# Nanobody design review: type II secretion system protein H

The target, type II secretion system protein H from an unclassified Pseudomonas, possibly a single domain of it: MNTKTIKGFTLHELLISTAIVSVLAWSMGPLGQVVAKQRLQAAHSELATLISMARWQAMTNTSRVTLCPLQDHGRCQLPWSGTLTTFIDNNGNRTLDPGEEIIASIKLPSHTTLTWRGMNPTHSLHFSGNGMTFVSNGTFTLCHTNIDETRRITLNKQGRLKSESLNSTCPH

The starting nanobody: QVQLVESGGGLVQVGGSLRLSCVVSGSISDDYVAGWYRQAPGKRREMVADIIDENNKYYAGSVKGRFTISRDNAKKTSYLQMNNVKPEDTGVYYCRLSTLLGYWGQGTQVTVSS

Structure prediction before any mutation:
């Protein structure tokens, strides 16, 4: 009956293993922050484009256009998350009714937070046929839970956007 | 590049059924709104149906109750089931993705005959 050899770790193997684990741990934070910043920038750009498109479509079609987090039954419902949709809203009821056309949509990425602070109603933006917001002026705040960067989009009554970046964490 | 290919068009008798398919190819996530539009000769293109997901389907009043939109994200395909078709359903049917860039198919002819 042959005895089995007993294997142990050498100091060299322990040092290499520790070094590999340390390099991997050190590298993961910066890569994750780069990805999160890119996702935040993309979400910011898509949201700004969706807002501008809603305004442009309202003027081009001389019709009312609504932008909101569209939920079941075609209703605009908080929170500002998931899929944001802009649609022709002919009767101005801020609900996607039968036959009303969806213009475009975007999906906010995971781990992002979008809040709106502005005039009522707070669950939707509304553009009239002249491109004015009527009463939908205010500020979107967009951030990602994993980075100290916040993006803001301010919408005035004329429907014009102002974008800025801040070095701050996600609220909440 | 994103491309949309419609299929399933053709001749169908009044009261009959037809199923259109739209296959999406290219690098795109499954988060788009898929839709079907149609254009009769001499008329503007009109919305027929849009689908966000199974709980969010929207129809033109003229087709509600007769047409059903669906999608299969695994196959990157949207479908328009046309039941009880009428002569006024004749036209070219286009699939569309309601992304910021907006994508259209080339269209497939549907002709309803008596």
């Amino acid at each position: 009956m042959n005895t089995k050899t007993i294997k142990g770790f050498t100091l060299h193997e322990l040092l290499i293993s520790t070094a590999i684990v340390s390099v991997l741990a050190w590298s993961m934070g910066p890569l994750g922050q780069v990805v999160a910043k890119q996702r935040l920038q993309a979400a910011h750009s898509e949201l700004a484009t969706l807002i501008s498109m809603a305004r442009w479509q309202a003027m081009t079609n001389t019709s009312r256009v609504t932008l909101c987090p569209l939920q079941d039954h075609g209703r605009c419902q908080l929170p500002w998350s998931g899929t944001l949709t802009t649609f022709i809203d002919n009767n101005g009821n801020r609900t996607l009714d039968p036959g009303e056309e969806i213009i475009a949509s975007i999906k906010l990425p995971s781990h992002t937070t979008l809040t709106w602070r502005g005039m009522n109603p707070t669950h939707s933006l509304h553009f009239s046929g002249n491109g004015m917001t009527f009463v939908s002026n205010g500020t979107f705040t967009l951030c990602h839970t994993n980075i100290d960067e916040t993006r803001r989009i301010t919408l005035n009554k004329q429907g014009r956007l102002k974008s800025e970046s801040l070095n701050s964490t996600c609220p909440h | 590049q994103v491309q949309l290919v419609e299929s399933g068009g053709g001749l169908v008798q009044v009261g009959g059924s037809l199923r259109l398919s739209c296959v999406v190819s290219g690098s795109i996530s499954d988060d788009y709104v898929a839709g079907w539009y149609r254009q009769a000769p001499g008329k503007r293109r009109e919305m027929v149906a849009d689908i966000i997901d199974e709980n969010n389907k929207y129809y033109a009043g003229s087709v509600k109750g007769r047409f059903t939109i669906s999608r299969d994200n695994a196959k990157k395909t949207s479908y328009l089931q046309m039941n009880n078709v009428k002569p006024e359903d004749t036209g070219v049917y286009y699939c569309r993705l309601s992304t910021l860039l907006g994508y259209w198919g080339q269209g497939t002819q549907v002709t309803v005959s008596s």

The site centres on a target strand, Ile103 to Lys107, and the preceding loop residues Glu101 and Ile102. Nearby, a target helix presents Glu46, Thr49, Leu50 and Met53, while target Leu70 to Gly74 and Leu96 form a further patch. The binder's CDR3 loop meets the strand and helix, and CDR2 faces the patch. Numbering runs sequentially along each chain and follows no antibody scheme.

All structures and outcomes here are computed, and none has been confirmed by experiment. Each trial makes one or more swaps in the template, meaning the best binder so far, and is compared with it.

## The central strand and its flanks

Trial 1 is Tyr59Ala + Ser98Thr + Leu100Thr. Binder Tyr59 and Ser98 make backbone hydrogen bonds with target Gly99 and Ser105 respectively, while binder Leu100 rests against the target helix and Ile106. The predicted effect is a large impairment. The variant cannot be placed reliably, and the loss cannot be assigned to one swap.

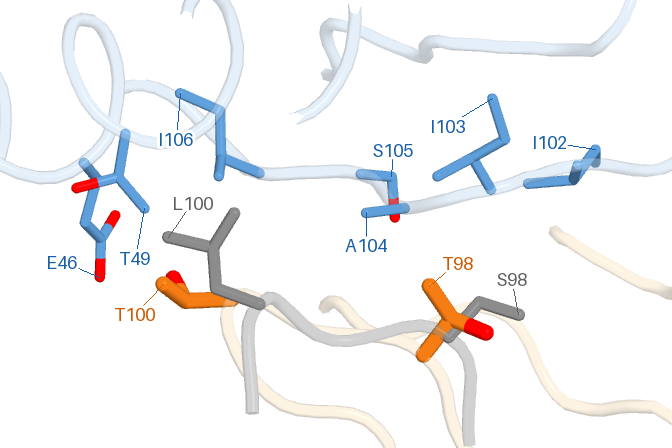
Leu100Thr and Ser98Thr overlaid on the template's pose near target Glu46, Thr49 and Ile102 to Ile106, with old side chains gray, new ones orange and target residues blue. Only one of the repeated predictions is pictured each time, with dashes for its possible hydrogen bonds; the text follows the consensus of the predictions, so the two can differ.

Trial 2, Asn56Ile + Tyr58Trp, replaces an asparagine that hydrogen-bonds to target Asp72 and a tyrosine lying against target Gly74 and Leu96. The modelled interaction keeps about the strength of the template, which stays. Binder Ile56 touches target Gln71, and the tryptophan adds target Leu70 and Ile102. The extra packing may only offset the lost bond.

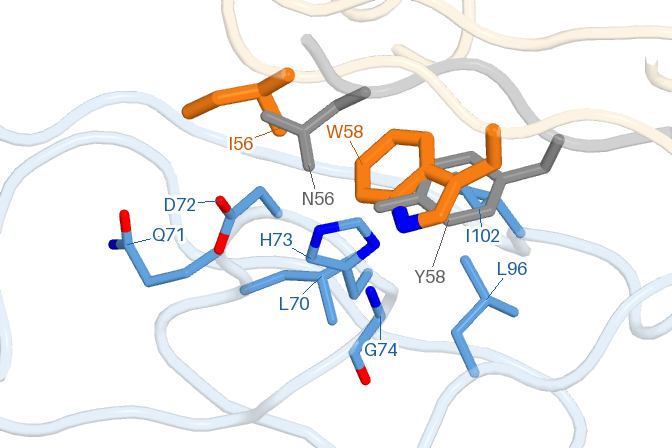
Tyr58Trp and Asn56Ile with target Leu70 to Gly74, Leu96 and Ile102.

Trial 3 is Asp31Ile + Val33Met + Asn56Tyr. The old residues supply, in order, a salt bridge to target Lys107, contact with target Ile102 and the bond to target Asp72. With these swaps in place, affinity is expected to be lower. No dependable pose emerges, so the removal of two polar partners is only a possible cause.

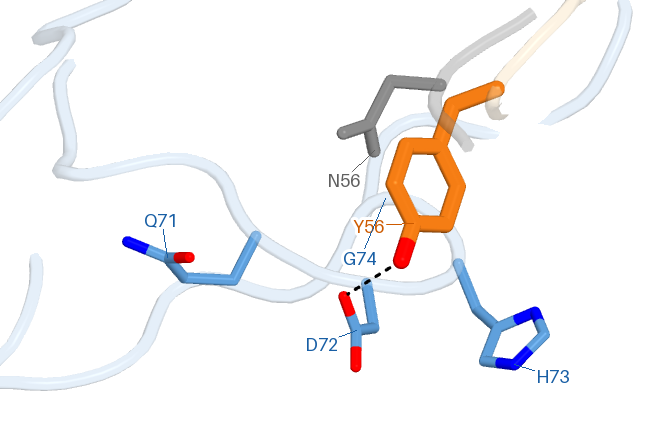
Asn56Tyr beside target Gln71 to Gly74.

Trial 4 is Asp53Glu + Ser98Ile. Binder Asp53 has no lasting contact, and binder Ser98 holds target Ser105 through the backbone. Predicted binding is up, and both swaps enter the template. The isoleucine keeps the backbone bond and adds packing against target Ile102 and Ala104, while the glutamate stays unengaged. Covering nonpolar surface is the likelier explanation, although neither swap is tested alone and CDR2 contacts also shift.

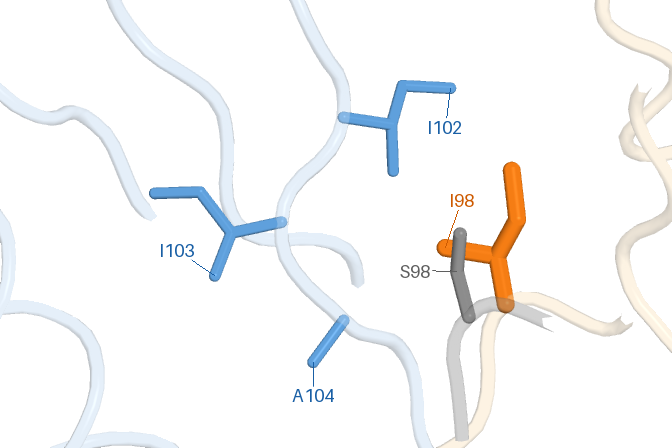
Ser98Ile with target Ile102, Ile103 and Ala104.

Trial 5, Arg96Ser, replaces an arginine that forms a salt bridge with target Glu101 and hydrogen-bonds to the backbone of target Ile102 and Ile103. Under this swap, computed affinity moves sharply downward. The binder has no reliable placement, probably because a short, neutral serine cannot reproduce these anchoring interactions.

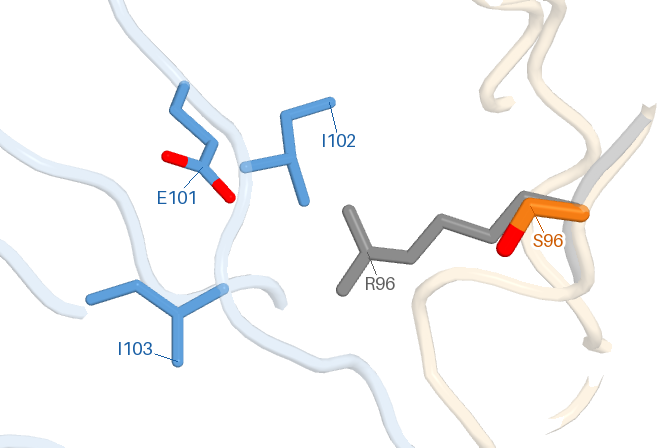
Arg96Ser overlaid on the template's pose beside target Glu101, Ile102 and Ile103.

## CDR3 between strand and helix

Trial 6, Thr99Arg, changes a residue that only grazes target Ala104 and Ser105. Following the swap, the target is predicted to be bound better, and the arginine is carried forward. It forms a salt bridge with target Glu46, a plausible source of the gain. Backbone pairing with target Ser105 also shifts, leaving binder Ile98 and appearing at binder Leu100.

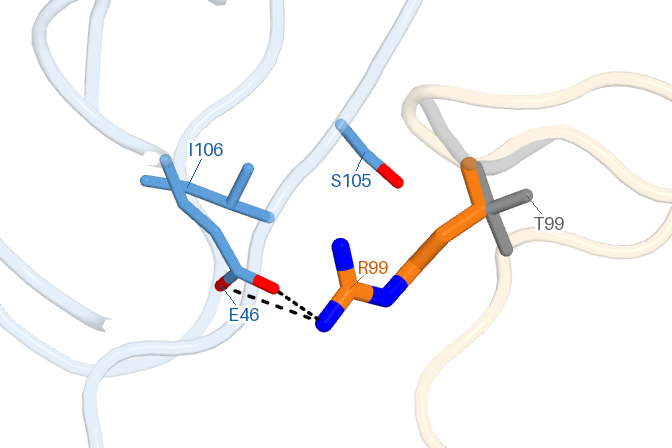
Thr99Arg with target Glu46, Ser105 and Ile106.

Trial 7 is Gly102Ser, at a binder position with no persistent target contact. The prediction is an improvement, and the serine joins the template. It merely brushes target Ile103, so contacts explain little. Serine is less flexible than glycine and may steady the loop.

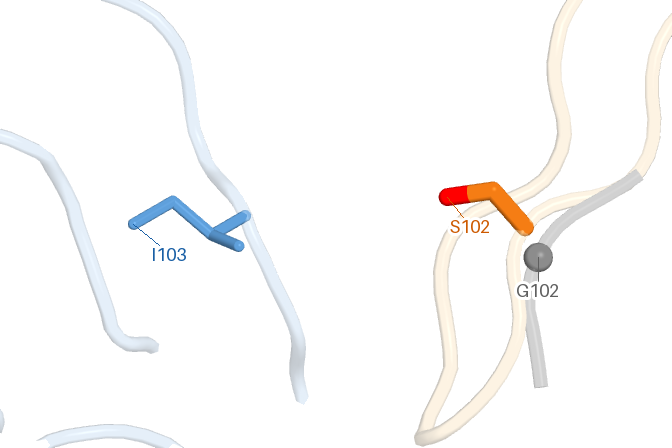
Gly102Ser beside target Ile103.

Trial 8 is Leu100Ile. The leucine nestles among target Glu46, Thr49, Leu50, Met53 and Ile106, with its backbone bonded to target Ser105. The modelled interaction roughly keeps its strength, and the template retains leucine. Isoleucine preserves all these contacts except target Glu46, suggesting that the pocket accepts another nonpolar side chain of equal size.

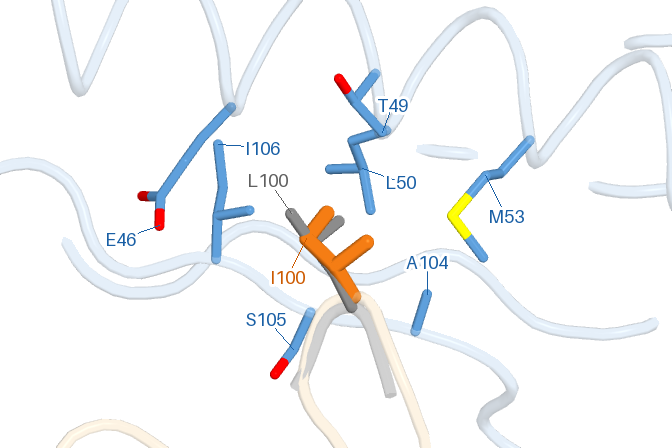
Leu100Ile among target Glu46, Thr49, Leu50, Met53 and Ile106.

Trial 9, Asn55His + Leu100Trp, changes the same leucine and an asparagine that skims target Asp72. Once both are in the sequence, expected affinity is lower. The histidine remains peripheral, while the tryptophan reaches the same pocket residues but loses the backbone bond to target Ser105. Its bulk may displace the loop, though the histidine could also contribute.

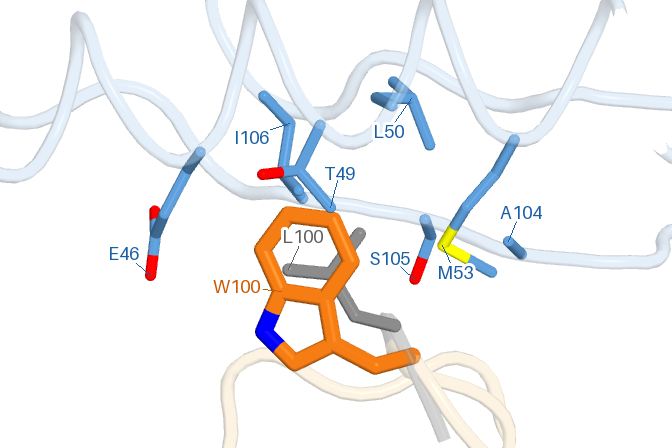
Leu100Trp with the target helix and target Ala104 to Ile106.

Trial 10 is Ile52Pro + Tyr59Asn + Leu100Ile. Besides the pocket leucine, it replaces an isoleucine against target Leu70 and Thr83 and a tyrosine lightly touching target Pro98 and Gly99. Predicted binding is far down. The proline only grazes target Thr83, the asparagine grazes target Pro98, and binder Ile100 has reduced packing and no backbone bond. Since Leu100Ile alone is neutral, the CDR2 swaps are implicated, perhaps through proline distorting the backbone.

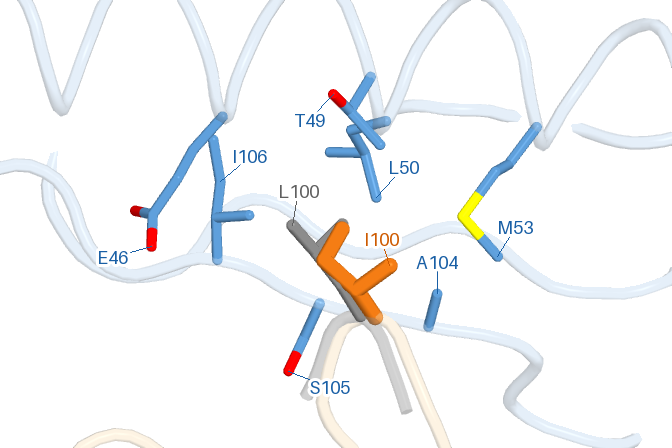
Leu100Ile facing the target helix and target Ser105 and Ile106.

## CDR2 and the Leu96 patch

Trial 11 is Asp50Tyr + Tyr58Phe + Arg99Leu. Binder Asp50 touches target Ile102. Binder Tyr58 covers target Leu70, Gly74 and Leu96 and bonds to the backbone of target Gln71, while binder Arg99 pairs with target Glu46 and Ser105. Under these swaps, computed affinity moves upward, and all three are kept.

Binder Tyr50 now lies against target Leu96 and Ile102 and hydrogen-bonds to the latter's backbone. Binder Phe58 retains the packing without the hydrogen bond, and binder Leu99 retains the backbone bond without the salt bridge. Replacing a charge with a ring beside nonpolar residues may outweigh those losses, but this trial does not separate the swaps.

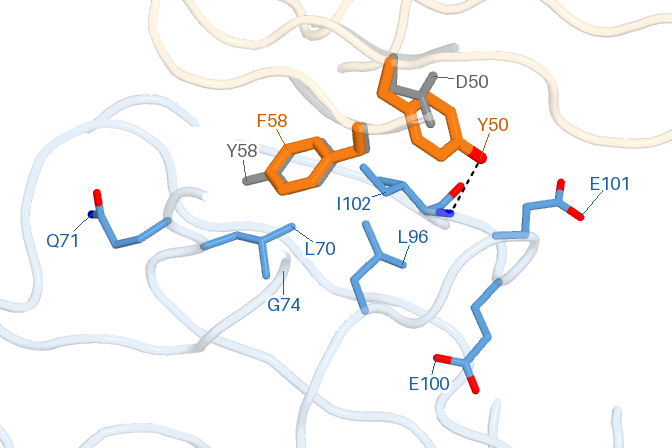
Tyr58Phe and Asp50Tyr with target Leu70, Gln71, Gly74, Leu96 and Ile102.

Trial 12, Phe58Ile, replaces the ring covering target Leu70, Gly74 and Leu96. The target is predicted to be bound about as well as by the template, which keeps phenylalanine. Isoleucine still meets target Gly74 and Leu96, so an aromatic ring appears optional here.

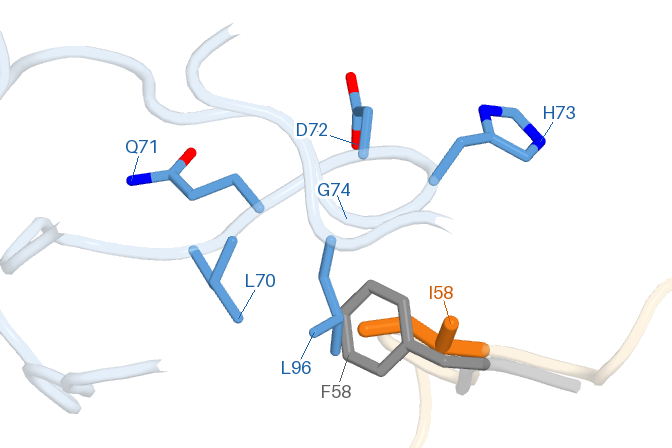
Phe58Ile beside target Leu70 to Gly74 and Leu96.

## The helix pocket and the surface around Ile102

Trial 13 is Ile52Gln + Tyr59Phe + Leu100Val. The isoleucine contacts target Thr83, the tyrosine brushes target Pro98, and the leucine now sits among target Glu46, Thr49, Leu50 and Ile106, still bonded to target Ser105. A large impairment is predicted. There is no trustworthy pose to interpret, and although valine may underfill the pocket, any of the swaps could be responsible.

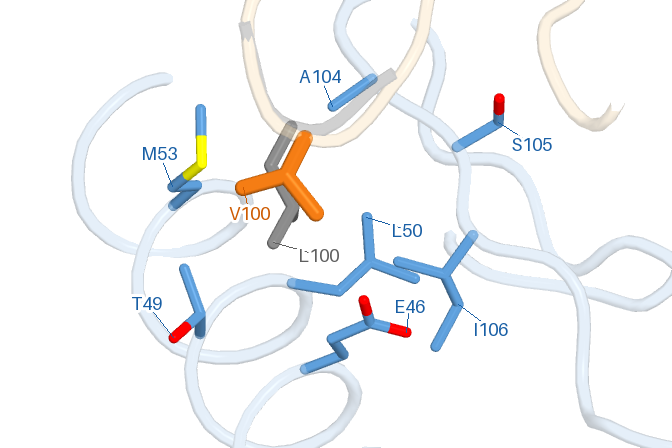
Leu100Val with target Glu46, Thr49, Leu50, Met53 and Ile106.

Trial 14, Leu100Thr, changes that pocket leucine alone. The modelled interaction loses strength against the template. Threonine keeps the backbone bond to target Ser105 but packs only against target Thr49, suggesting that the bond cannot make up for a smaller, more polar side chain.

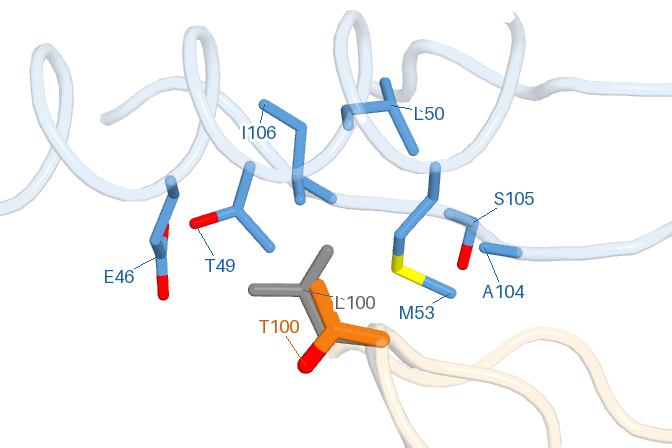
Leu100Thr with the target helix, including Thr49, and target Ala104 to Ile106.

Trial 15, Tyr50Phe, removes the hydroxyl from a residue that meets target Leu96 and Ile102 and bonds to the latter's backbone. With phenylalanine in place, expected affinity is lower. The ring keeps only its packing against target Ile102, although binder Tyr37 gains a hydrogen bond to target Glu101. The hydroxyl probably both supplies a bond and positions the ring.

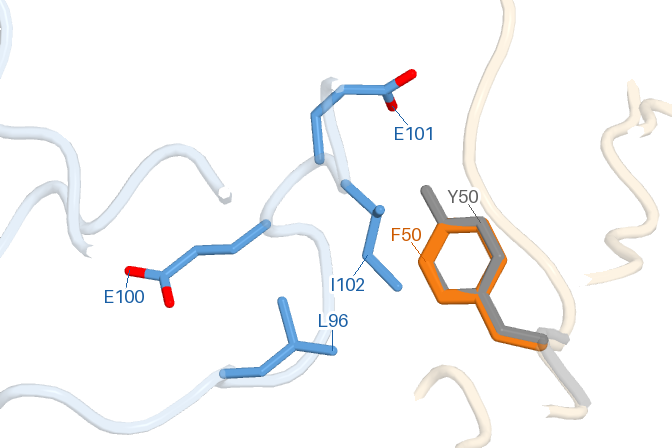
Tyr50Phe with target Leu96 and Glu100 to Ile102.

Trial 16, Ser102Tyr, replaces the serine that lightly touches target Ile103. Predicted binding is down steeply. The tyrosine only skims target Gln57 and Ile103, and backbone pairing with target Ser105 moves from binder Leu99 and Leu100 to binder Ile98. The large ring may push CDR3 out of position, at a cost that new contacts elsewhere do not repay.

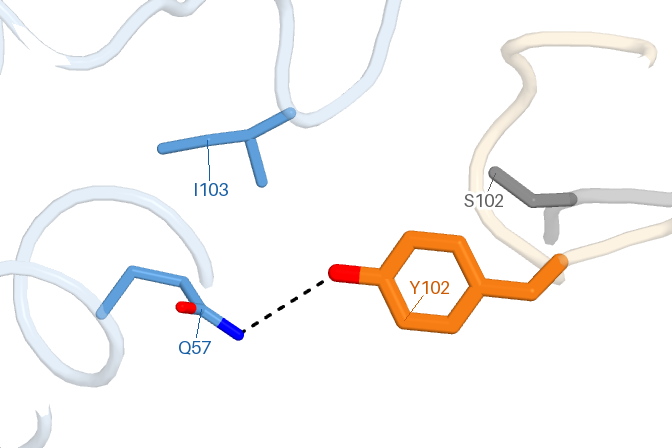
Ser102Tyr near target Gln57 and Ile103.

Trial 17, Leu100Asn, returns to the leucine held between the target helix and strand. Under this swap, computed affinity moves far downward. Asparagine makes only glancing contacts and loses the backbone bond to target Ser105. It is close to leucine in size, so the likely problem is a polar amide in a largely nonpolar pocket.

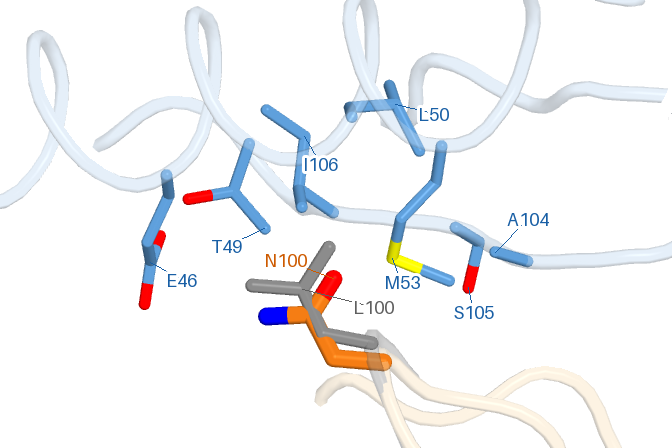
Leu100Asn among target Glu46, Thr49, Leu50, Met53, Ser105 and Ile106.

Trial 18 is Asn55His + Tyr59Ser + Ser102Gly, whose old residues graze target Asp72, Pro98 and Ile103 respectively. Following these swaps, the target is predicted to be bound far worse than by the template. None of the new residues holds a contact, and binder Leu99 loses its backbone bond, though binder Asp31 and Glu53 gain polar links to target Lys107 and Thr83. Restored glycine may loosen CDR3, consistent with trial 7, but its share of the loss is unknown.

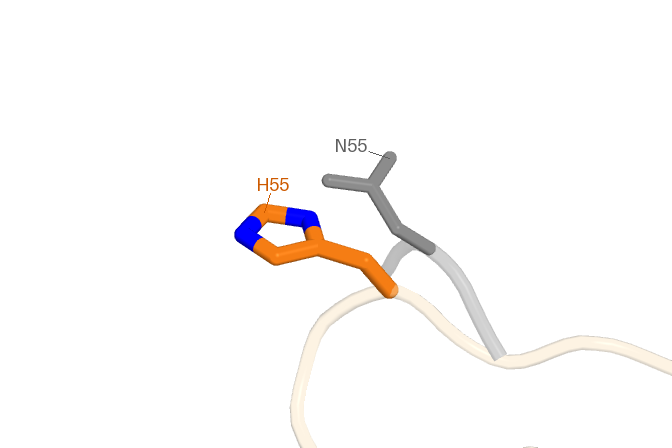
Asn55His, with no target residue near enough to be drawn.

## The whole interface

The best design is the one from trial 11: QVQLVESGGGLVQVGGSLRLSCVVSGSISDDYVAGWYRQAPGKRREMVAYIIEENNKFYAGSVKGRFTISRDNAKKTSYLQMNNVKPEDTGVYYCRLILLLSYWGQGTQVTVSS

It carries Asp50Tyr + Asp53Glu + Tyr58Phe + Ser98Ile + Thr99Leu + Gly102Ser. Its interface is modelled with confidence, and it is predicted to bind far better than the starting nanobody.

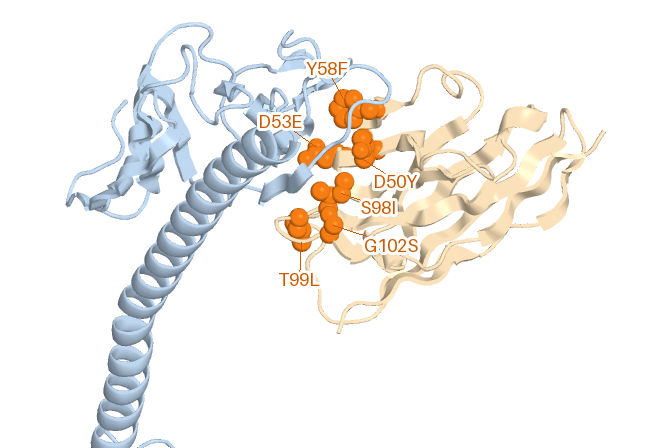
The final complex, with the target pale blue, the binder pale orange and side chains that differ from the start as orange spheres.

The predictions favor a CDR3 that pairs its backbone with target Ser105 and covers the nonpolar surface on either side. Binder position 100 does best with a medium-sized hydrophobic residue, leucine or isoleucine, against the target helix. Binder Arg96 anchors the loop to the backbone of target Ile102 and Ile103, and binder Ile98 covers target Ile102 and Ala104. At binder position 99, arginine improves on threonine, yet the best design does without its salt bridge. At binder position 102, serine is favored over both glycine and tyrosine despite making little contact.

In CDR2, the predictions favor tyrosine at position 50, hydroxyl included, while position 58 accepts several aromatic or aliphatic side chains. They argue against polar residues at binder position 100, shortening binder Arg96 to serine, and bulk at binder position 102. Tryptophan or valine at binder position 100 and swaps at binder Ile52 or Tyr59 also deserve caution, although their predicted losses all come from combined swaps.